User: The target is a DUF4240 domain-containing protein from Actinomycetes: MTEDEMDELNERRHREEVWAGICAAFESRVRPAVPITFGDRPTAEDVENVLAGKDWQAVTSSDLLRIRLDVNSLKPEAFWYYFRAFAYHALLVEECSADDPGGWMVAALTPLEGNNSSRFRERIEALSARERASVGRFVRWYDGETYIANRDRVLEFWLP

The starting design is a 93-residue minibinder: SEEAARLSEYGRKAFPKLLERAKKVGLPEALSEDQVEELAREVVVDFLMSMHVLDFEEAKAHAAKVLADPGFRPTFDALKAQGLETFEEVKRQ

Predicted complex (target, then binder):
Amino acid sequence: MTEDEMDELNERRHREEVWAGICAAFESRVRPAVPITFGDRPTAEDVENVLAGKDWQAVTSSDLLRIRLDVNSLKPEAFWYYFRAFAYHALLVEECSADDPGGWMVAALTPLEGNNSSRFRERIEALSARERASVGRFVRWYDGETYIANRDRVLEFWLP
Amino acid sequence: SEEAARLSEYGRKAFPKLLERAKKVGLPEALSEDQVEELAREVVVDFLMSMHVLDFEEAKAHAAKVLADPGFRPTFDALKAQGLETFEEVKRQ
């Protein structure tokens, strides 16, 4: 086994460990009641149409590509339920047709400077400590893969 | 700039949706300069709601600061041009 093959195996094992942690932490989350978005901007309709009534396991790369940054239109319960779809596609789907589901999610997890977002606070308040720890491991993994905008602020928030 | 690229990409999605809604009520023959500016401003607000997990009032306040920055003007002018181009496409359909 070449050094490159060993590195790929270790990286895959790490991604699988991060994913297993997310599955365990979020296992009790149930599909949210509709409407799943706040409904207060034009792109929320796409998110509602793509995701409402769909189990997170059935979310495709194409669905995620249609959503992208509009994931922030989701109410807290829906955001965390569907977090698993973004994480799965970021961690385990190799040639994912969605461009960067990990990056869209890390952007959504980035606190605004000065902590002035009431919706971000409500989203965070919906997390248990176990769930928060698993999200922190996802953020750490993504940081190891590529550049994160506002890296210090993101890491300080999720990995204190 | 990466932020300008993200805004342009967002506008590609948002402008058609805003303009298709307006089309259902009736589109004007042409957009005035004030109408183009208002359309582009609405997209900036919506983009900020997407990027920063803001409600509408928070996003409007943030947009006011961003739009007051002279360094943002070229990006905003490009966004206005994008909005006008999309208007002509939607009107033609």

Where do they meet?

Advisor: The structures and all effects on binding are computed predictions, not measurements. Binder helix 1 lies against target Pro42 and Thr43, with salt bridges to target Glu45, Asp46, Arg68 and Asp70. Helix 2 meets target Arg41, Leu69, Asn72 and Leu112, while the following loop and helix 3 reach the target's Ser117 to Arg123 stretch. Each round makes swaps in the parent, the best binder so far.

User: What do Asp46→Asn, His52→Pro and Glu58→Arg do?

Advisor: Together they are predicted to be damaging. In the parent, binder Asp46 touches target Arg41 and Pro42, His52 rests on target Leu112, and Glu58 hydrogen-bonds to target Ser118. The variant cannot be placed reliably, so causes are inferred: proline may distort the end of helix 2, and arginine may forfeit the hydrogen bonds.

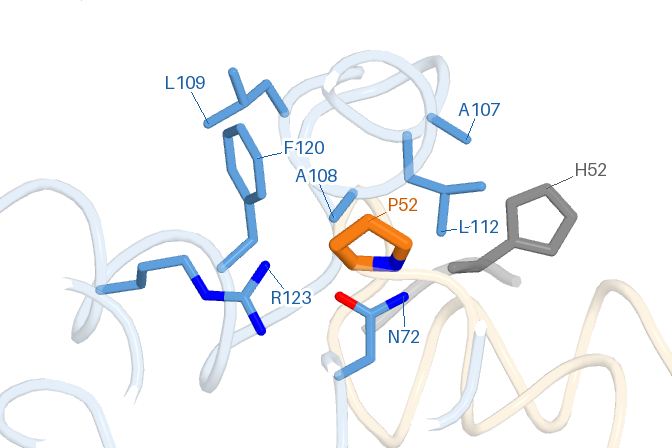
His52→Pro overlaid on the parent's pose, with the old side chain gray, the new one orange, and target residues including Leu112 blue. Only one of the repeated predictions is pictured each time, with dashes for its possible hydrogen bonds; the description keeps to bonds found in a majority of the models.

User: And Arg21→Gln, Val53→Ile and Asp55→Thr?

Advisor: These are predicted to be tolerated, leaving things about level, so the parent stays. Gln21 keeps contact with target Pro42 but loses the salt bridge to target Glu45. In the loop, Ile53 keeps valine's partners, and Thr55 still leans on target Arg119, which may explain why little changes.

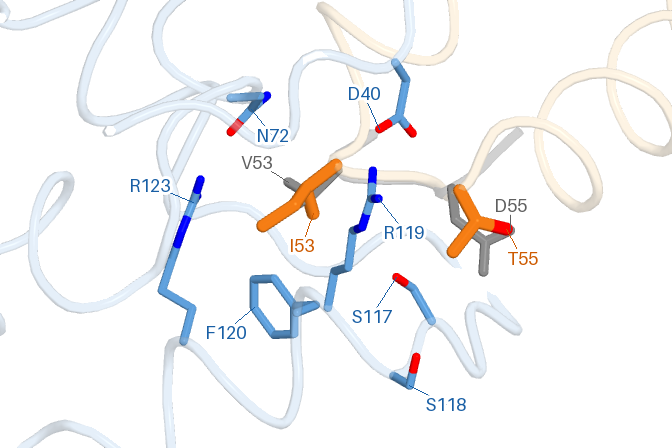
Val53→Ile and Asp55→Thr beside target Asn72, Arg119 and Phe120.

User: What about Asp46→Glu, Met51→Asp and Leu54→Gln?

Advisor: This round is predicted to be damaging, and its binding geometry is uncertain. The parent's Met51 and Leu54 lie against target Leu69 and Ser117, respectively. Making both polar plausibly raises the cost of burying them.

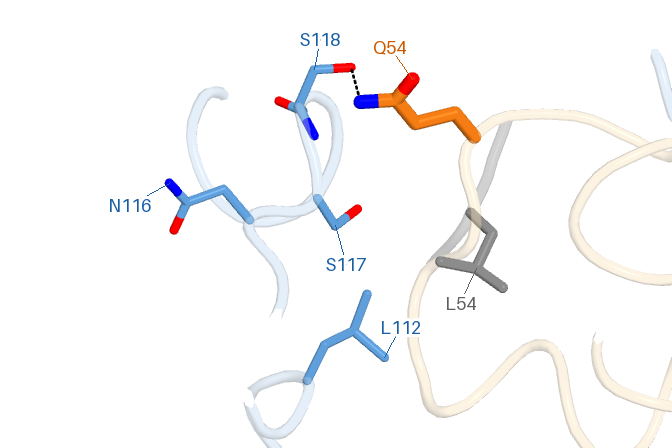
Leu54→Gln near target Leu112 and Ser117.

User: How do Glu9→Asp, Ser50→Asn and Asp55→Gln fare?

Advisor: They are predicted to be damaging. Binder Glu9 pairs with target Arg68, Ser50 hydrogen-bonds to the backbone of target Leu69, and Asp55 touches target Arg119. No dependable complex emerges afterward, but aspartate may lack the reach, and asparagine may crowd serine's space.

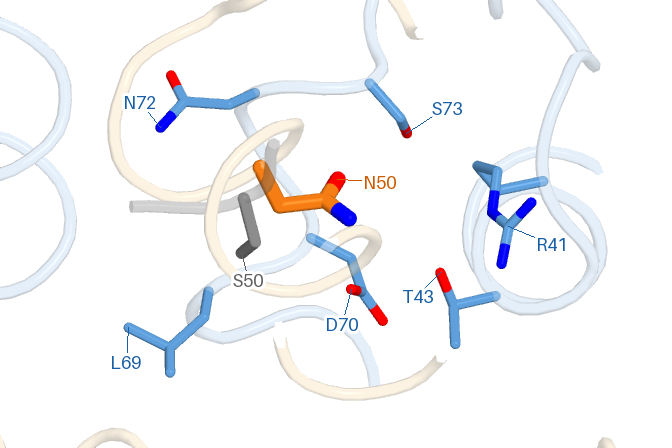
Ser50→Asn among target Arg41, Leu69, Asp70 and Asn72.

User: What happens with Met49→Gln, His52→Tyr and Val53→Asp?

Advisor: The combination is predicted to be damaging. The parent's Met49 and His52 cover target Arg41 and Leu112, and its Val53 sits among target Asn72, Arg119, Phe120 and Arg123. The new contacts are unresolved, though burying a charge beside the phenylalanine could be costly.

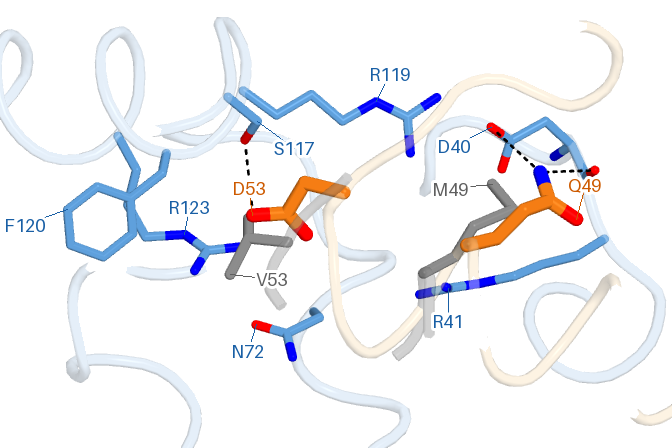
Val53→Asp and Met49→Gln with target Arg41, Asn72 and Phe120.

User: And Glu9→Gln, Ser50→Asp and Asp55→Val?

Advisor: These are predicted to be damaging, with no trustworthy arrangement of the chains. Gln9 lacks the charge that pairs with target Arg68, Asp50 would put an acid near target Asp70, and Val55 removes one beside target Arg119. Any of these could contribute.

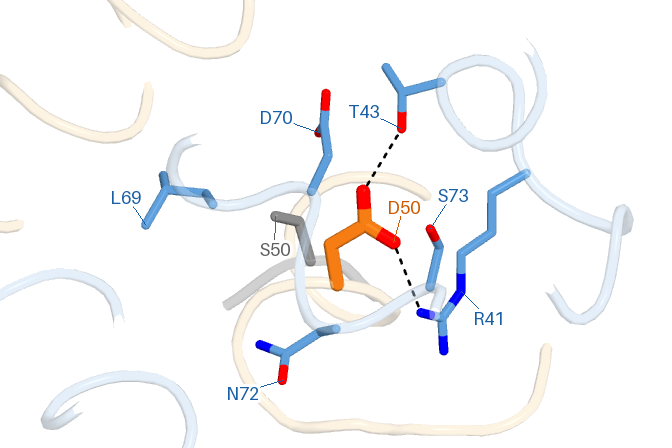
Ser50→Asp near target Arg41 and Asp70.

User: What do Arg6→Tyr, Asp34→Glu and Val53→Ala bring?

Advisor: They are predicted to be strongly advantageous, and all three enter the new parent. In helix 1, Arg6 only grazes target Leu69 and Ala107, whereas Tyr6 settles against that leucine. Ala53 gives up target Arg119, Phe120 and Arg123 but keeps target Asn72 and its backbone hydrogen bond to target Ser117. Position 34, in helix 2, has no lasting contact either way. The ring may suit a nonpolar patch, and alanine may ease the loop's fit, but neither effect is isolated.

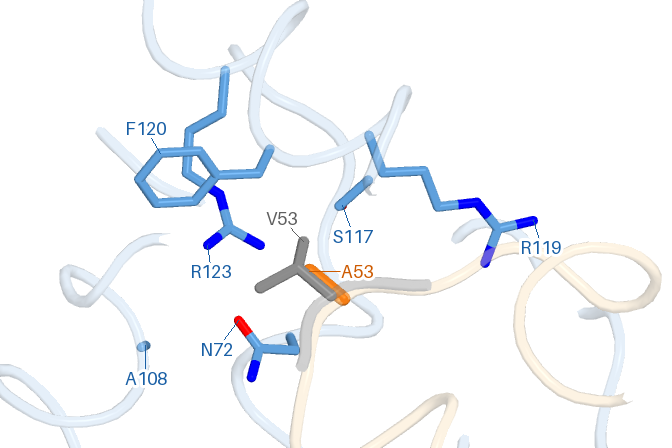
Val53→Ala beside target Asn72, Ser117 and Phe120.

User: What about Lys13→Arg, Leu54→Met and Glu58→Gly?

Advisor: This set is predicted to be severely damaging. Binder Lys13 bonds to target Asp70 and the backbone of target Arg66, Leu54 touches target Leu112 and Ser117, and Glu58 holds target Ser118. The variant has no reliable placement. Glycine cannot make glutamate's side-chain bonds, and the other two may fit differently despite their similar chemistry.

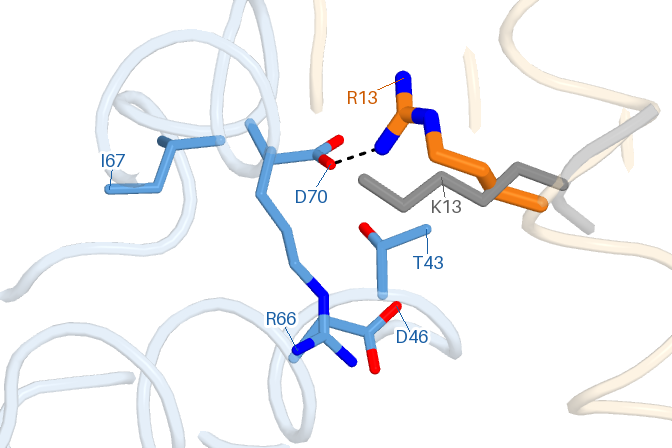
Lys13→Arg near target Thr43, Arg66 and Asp70.

User: And Lys13→Arg with Met49→Tyr and Asp55→Arg?

Advisor: That is also predicted to be severely damaging, leaving the docking uncertain. Tyrosine may be too rigid where Met49 lies along target Arg41, and Arg55 would bring positive charge to where aspartate meets target Arg119. Arg13 recurs here, but is never tested alone.

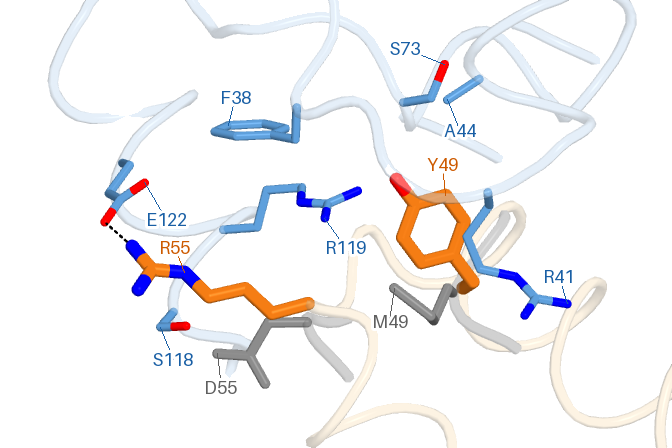
Met49→Tyr and Asp55→Arg with target Arg41, Arg119 and Glu122.

User: How do Leu19→Phe, Asp46→Tyr and Pro74→Glu fare?

Advisor: They are predicted to be highly advantageous, and this variant becomes the parent. Binder Asp46 touches only target Arg41 in the outgoing parent, while Tyr46 covers both Arg41 and Pro42, surfaces that could suit a flat ring. Binder Lys17 gains a salt bridge to target Glu45, and Ser50 trades its hydrogen bond to target Leu69 for one to target Arg41. Positions 19 and 74, in helices 1 and 4, make no stable contact before or after, but could help indirectly.

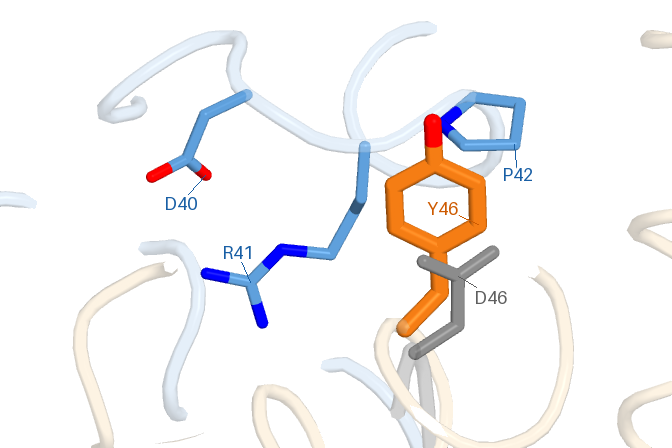
Asp46→Tyr beside target Asp40, Arg41 and Pro42.

User: What follows from Lys13→Val, Ala53→Gln and Leu54→Trp?

Advisor: The result is predicted to be strongly damaging. Val13 still touches target Thr43 but loses lysine's bonds to target Arg66 and Asp70. Trp54 keeps target Leu112 and loses Ser117. Gln53 leaves target Asn72, reaching target Phe120 and hydrogen-bonding to the backbone of target Ala108 and Thr110. Those additions apparently cannot offset the losses, which include the bond from binder Ser50 to target Arg41.

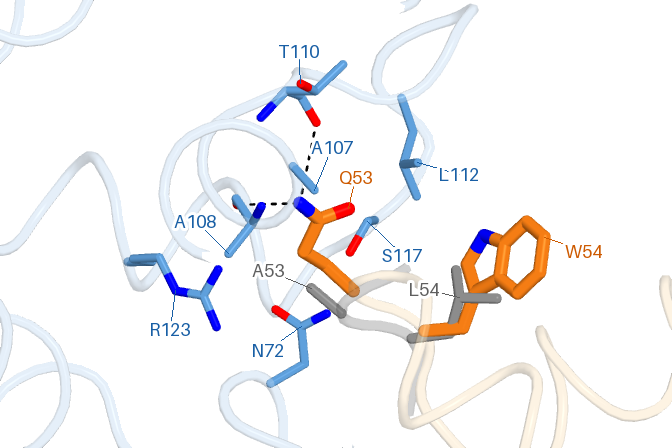
Ala53→Gln and Leu54→Trp among target Ala108, Thr110, Leu112 and Ser117.

User: And Ala53→Leu, Leu54→Asn and Glu58→Thr?

Advisor: These are predicted to be very damaging, and no credible bound position results. Leucine may crowd alanine's spot by target Asn72, asparagine offers target Leu112 less nonpolar surface, and threonine may fall short of target Ser118.

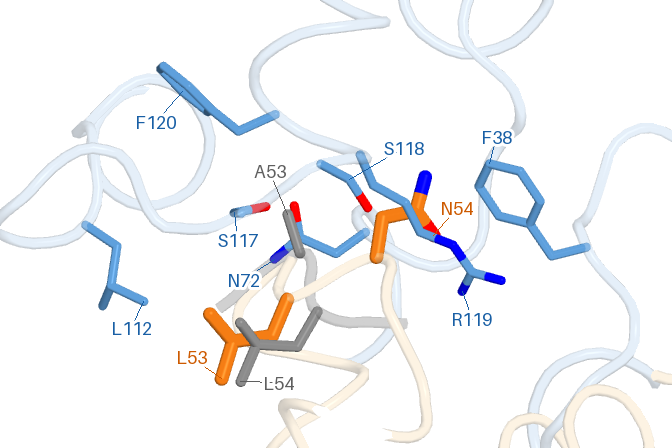
Leu54→Asn and Ala53→Leu overlaid on the parent's pose, near target Asn72, Leu112 and Ser117.

User: What about Ala14→Leu, Met49→Tyr and Ser50→His?

Advisor: The trio is predicted to be severely damaging. The parent's Ala14 just brushes target Pro42 and Thr43, Met49 covers target Asp40 and Arg41, and Ser50 hydrogen-bonds to target Arg41 and Asp70. Each replacement is larger, so crowding is plausible, though no reliable structure confirms it.

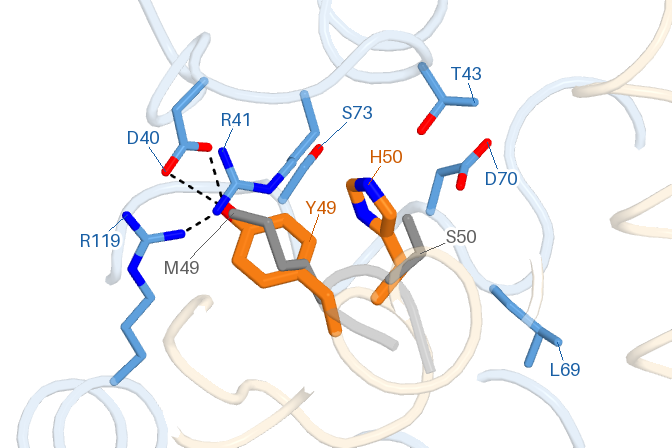
Ser50→His and Met49→Tyr with target Asp40, Arg41 and Asp70.

User: What do Tyr10→Asp, Leu54→Lys and Glu58→Gly do?

Advisor: They are predicted to be heavily damaging. Binder Tyr10 both rests on target Thr43 and hydrogen-bonds to it, which a short aspartate may not manage. Lys54 would bring charge to target Leu112, and Gly58 has no side chain for target Ser118. With the variant's placement uncertain, these remain inferences.

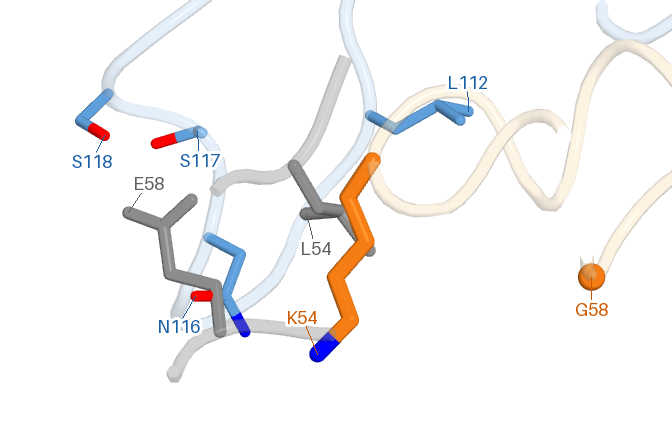
Leu54→Lys and Glu58→Gly near target Leu112, Ser117 and Ser118.

User: And Pro16→Arg, Glu37→Asp and Ala53→Gly?

Advisor: This round is predicted to be damaging. Positions 16 and 37, in helices 1 and 2, have no persistent contact in either form. Gly53 keeps the backbone bond to target Ser117 but loses target Asn72, and binder Met49 loses its backbone bond to target Arg41. Removing alanine's methyl may cost packing and loosen the loop, despite new salt bridges from helix 1.

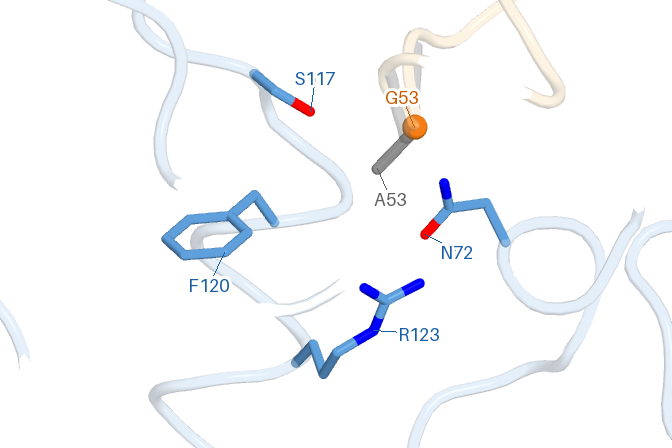
Ala53→Gly beside target Asn72 and Ser117.

User: How do Leu18→Tyr, Arg21→Lys and Asp55→Arg fare?

Advisor: They are predicted to be strongly damaging. Tyr18 preserves contact with target Pro42, whereas Lys21 loses it. Arg55 keeps the hydrogen bond to target Ser118 and gains a salt bridge to target Glu122, but sits close to the like charge of target Arg119. That repulsion may matter, as may the lost bonds from binder Lys17 and Ser50 to target Glu45 and Arg41.

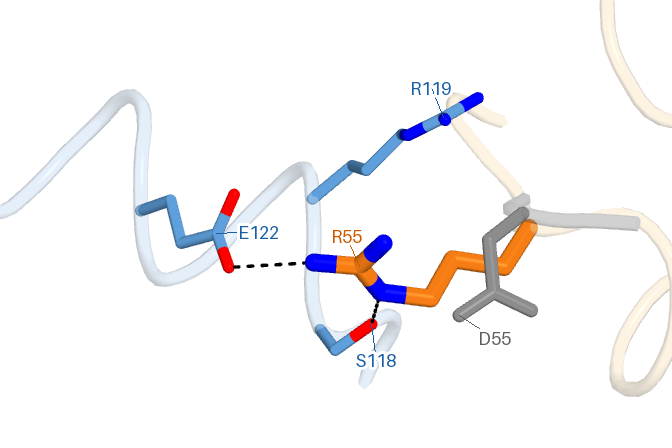
Asp55→Arg with target Ser118, Arg119 and Glu122.

User: Which design is best overall?

Advisor: The one carrying Arg6→Tyr, Leu19→Phe, Asp34→Glu, Asp46→Tyr, Val53→Ala and Pro74→Glu. Together these are predicted to be strongly advantageous over the start, with a confidently modelled interface. Its sequence is: SEEAAYLSEYGRKAFPKLFERAKKVGLPEALSEEQVEELAREVVVYFLMSMHALDFEEAKAHAAKVLADPGFRETFDALKAQGLETFEEVKRQ

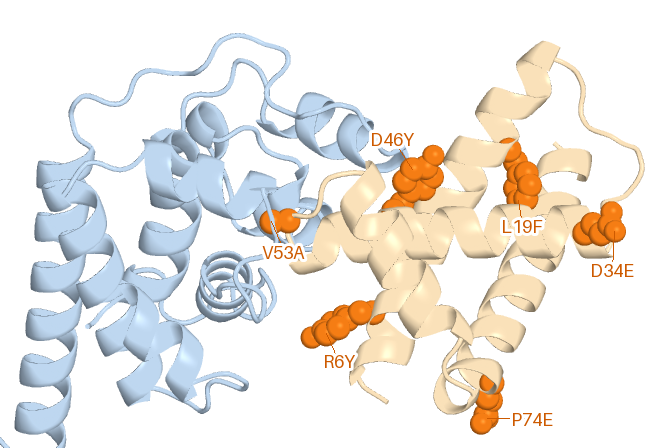
The final complex, with the target pale blue, the binder pale orange and side chains changed from the start as orange spheres.

User: So what does this target want from a binder?

Advisor: The predictions favor tyrosine at binder position 6, which ends up against target Trp104, and at 46, over target Arg41 and Pro42. Along helix 1, they favor keeping Tyr10 on target Thr43 and matching charges: Glu9 to target Arg68, Lys13 to target Asp70, and Lys17 to target Glu45 and Asp46.

Further along, they favor flexible Met49 on target Arg41, small polar Ser50 by target Arg41 and Asp70, compact Ala53 at target Asn72, nonpolar Leu54 at target Leu112, and Glu58 reaching target Ser118.

They disfavor designs with bulk at binder position 50, aspartate, glutamine, leucine or glycine at 53, polar residues at 54, or arginine at 55. Since swaps always come in groups, each preference for a single position is an inference.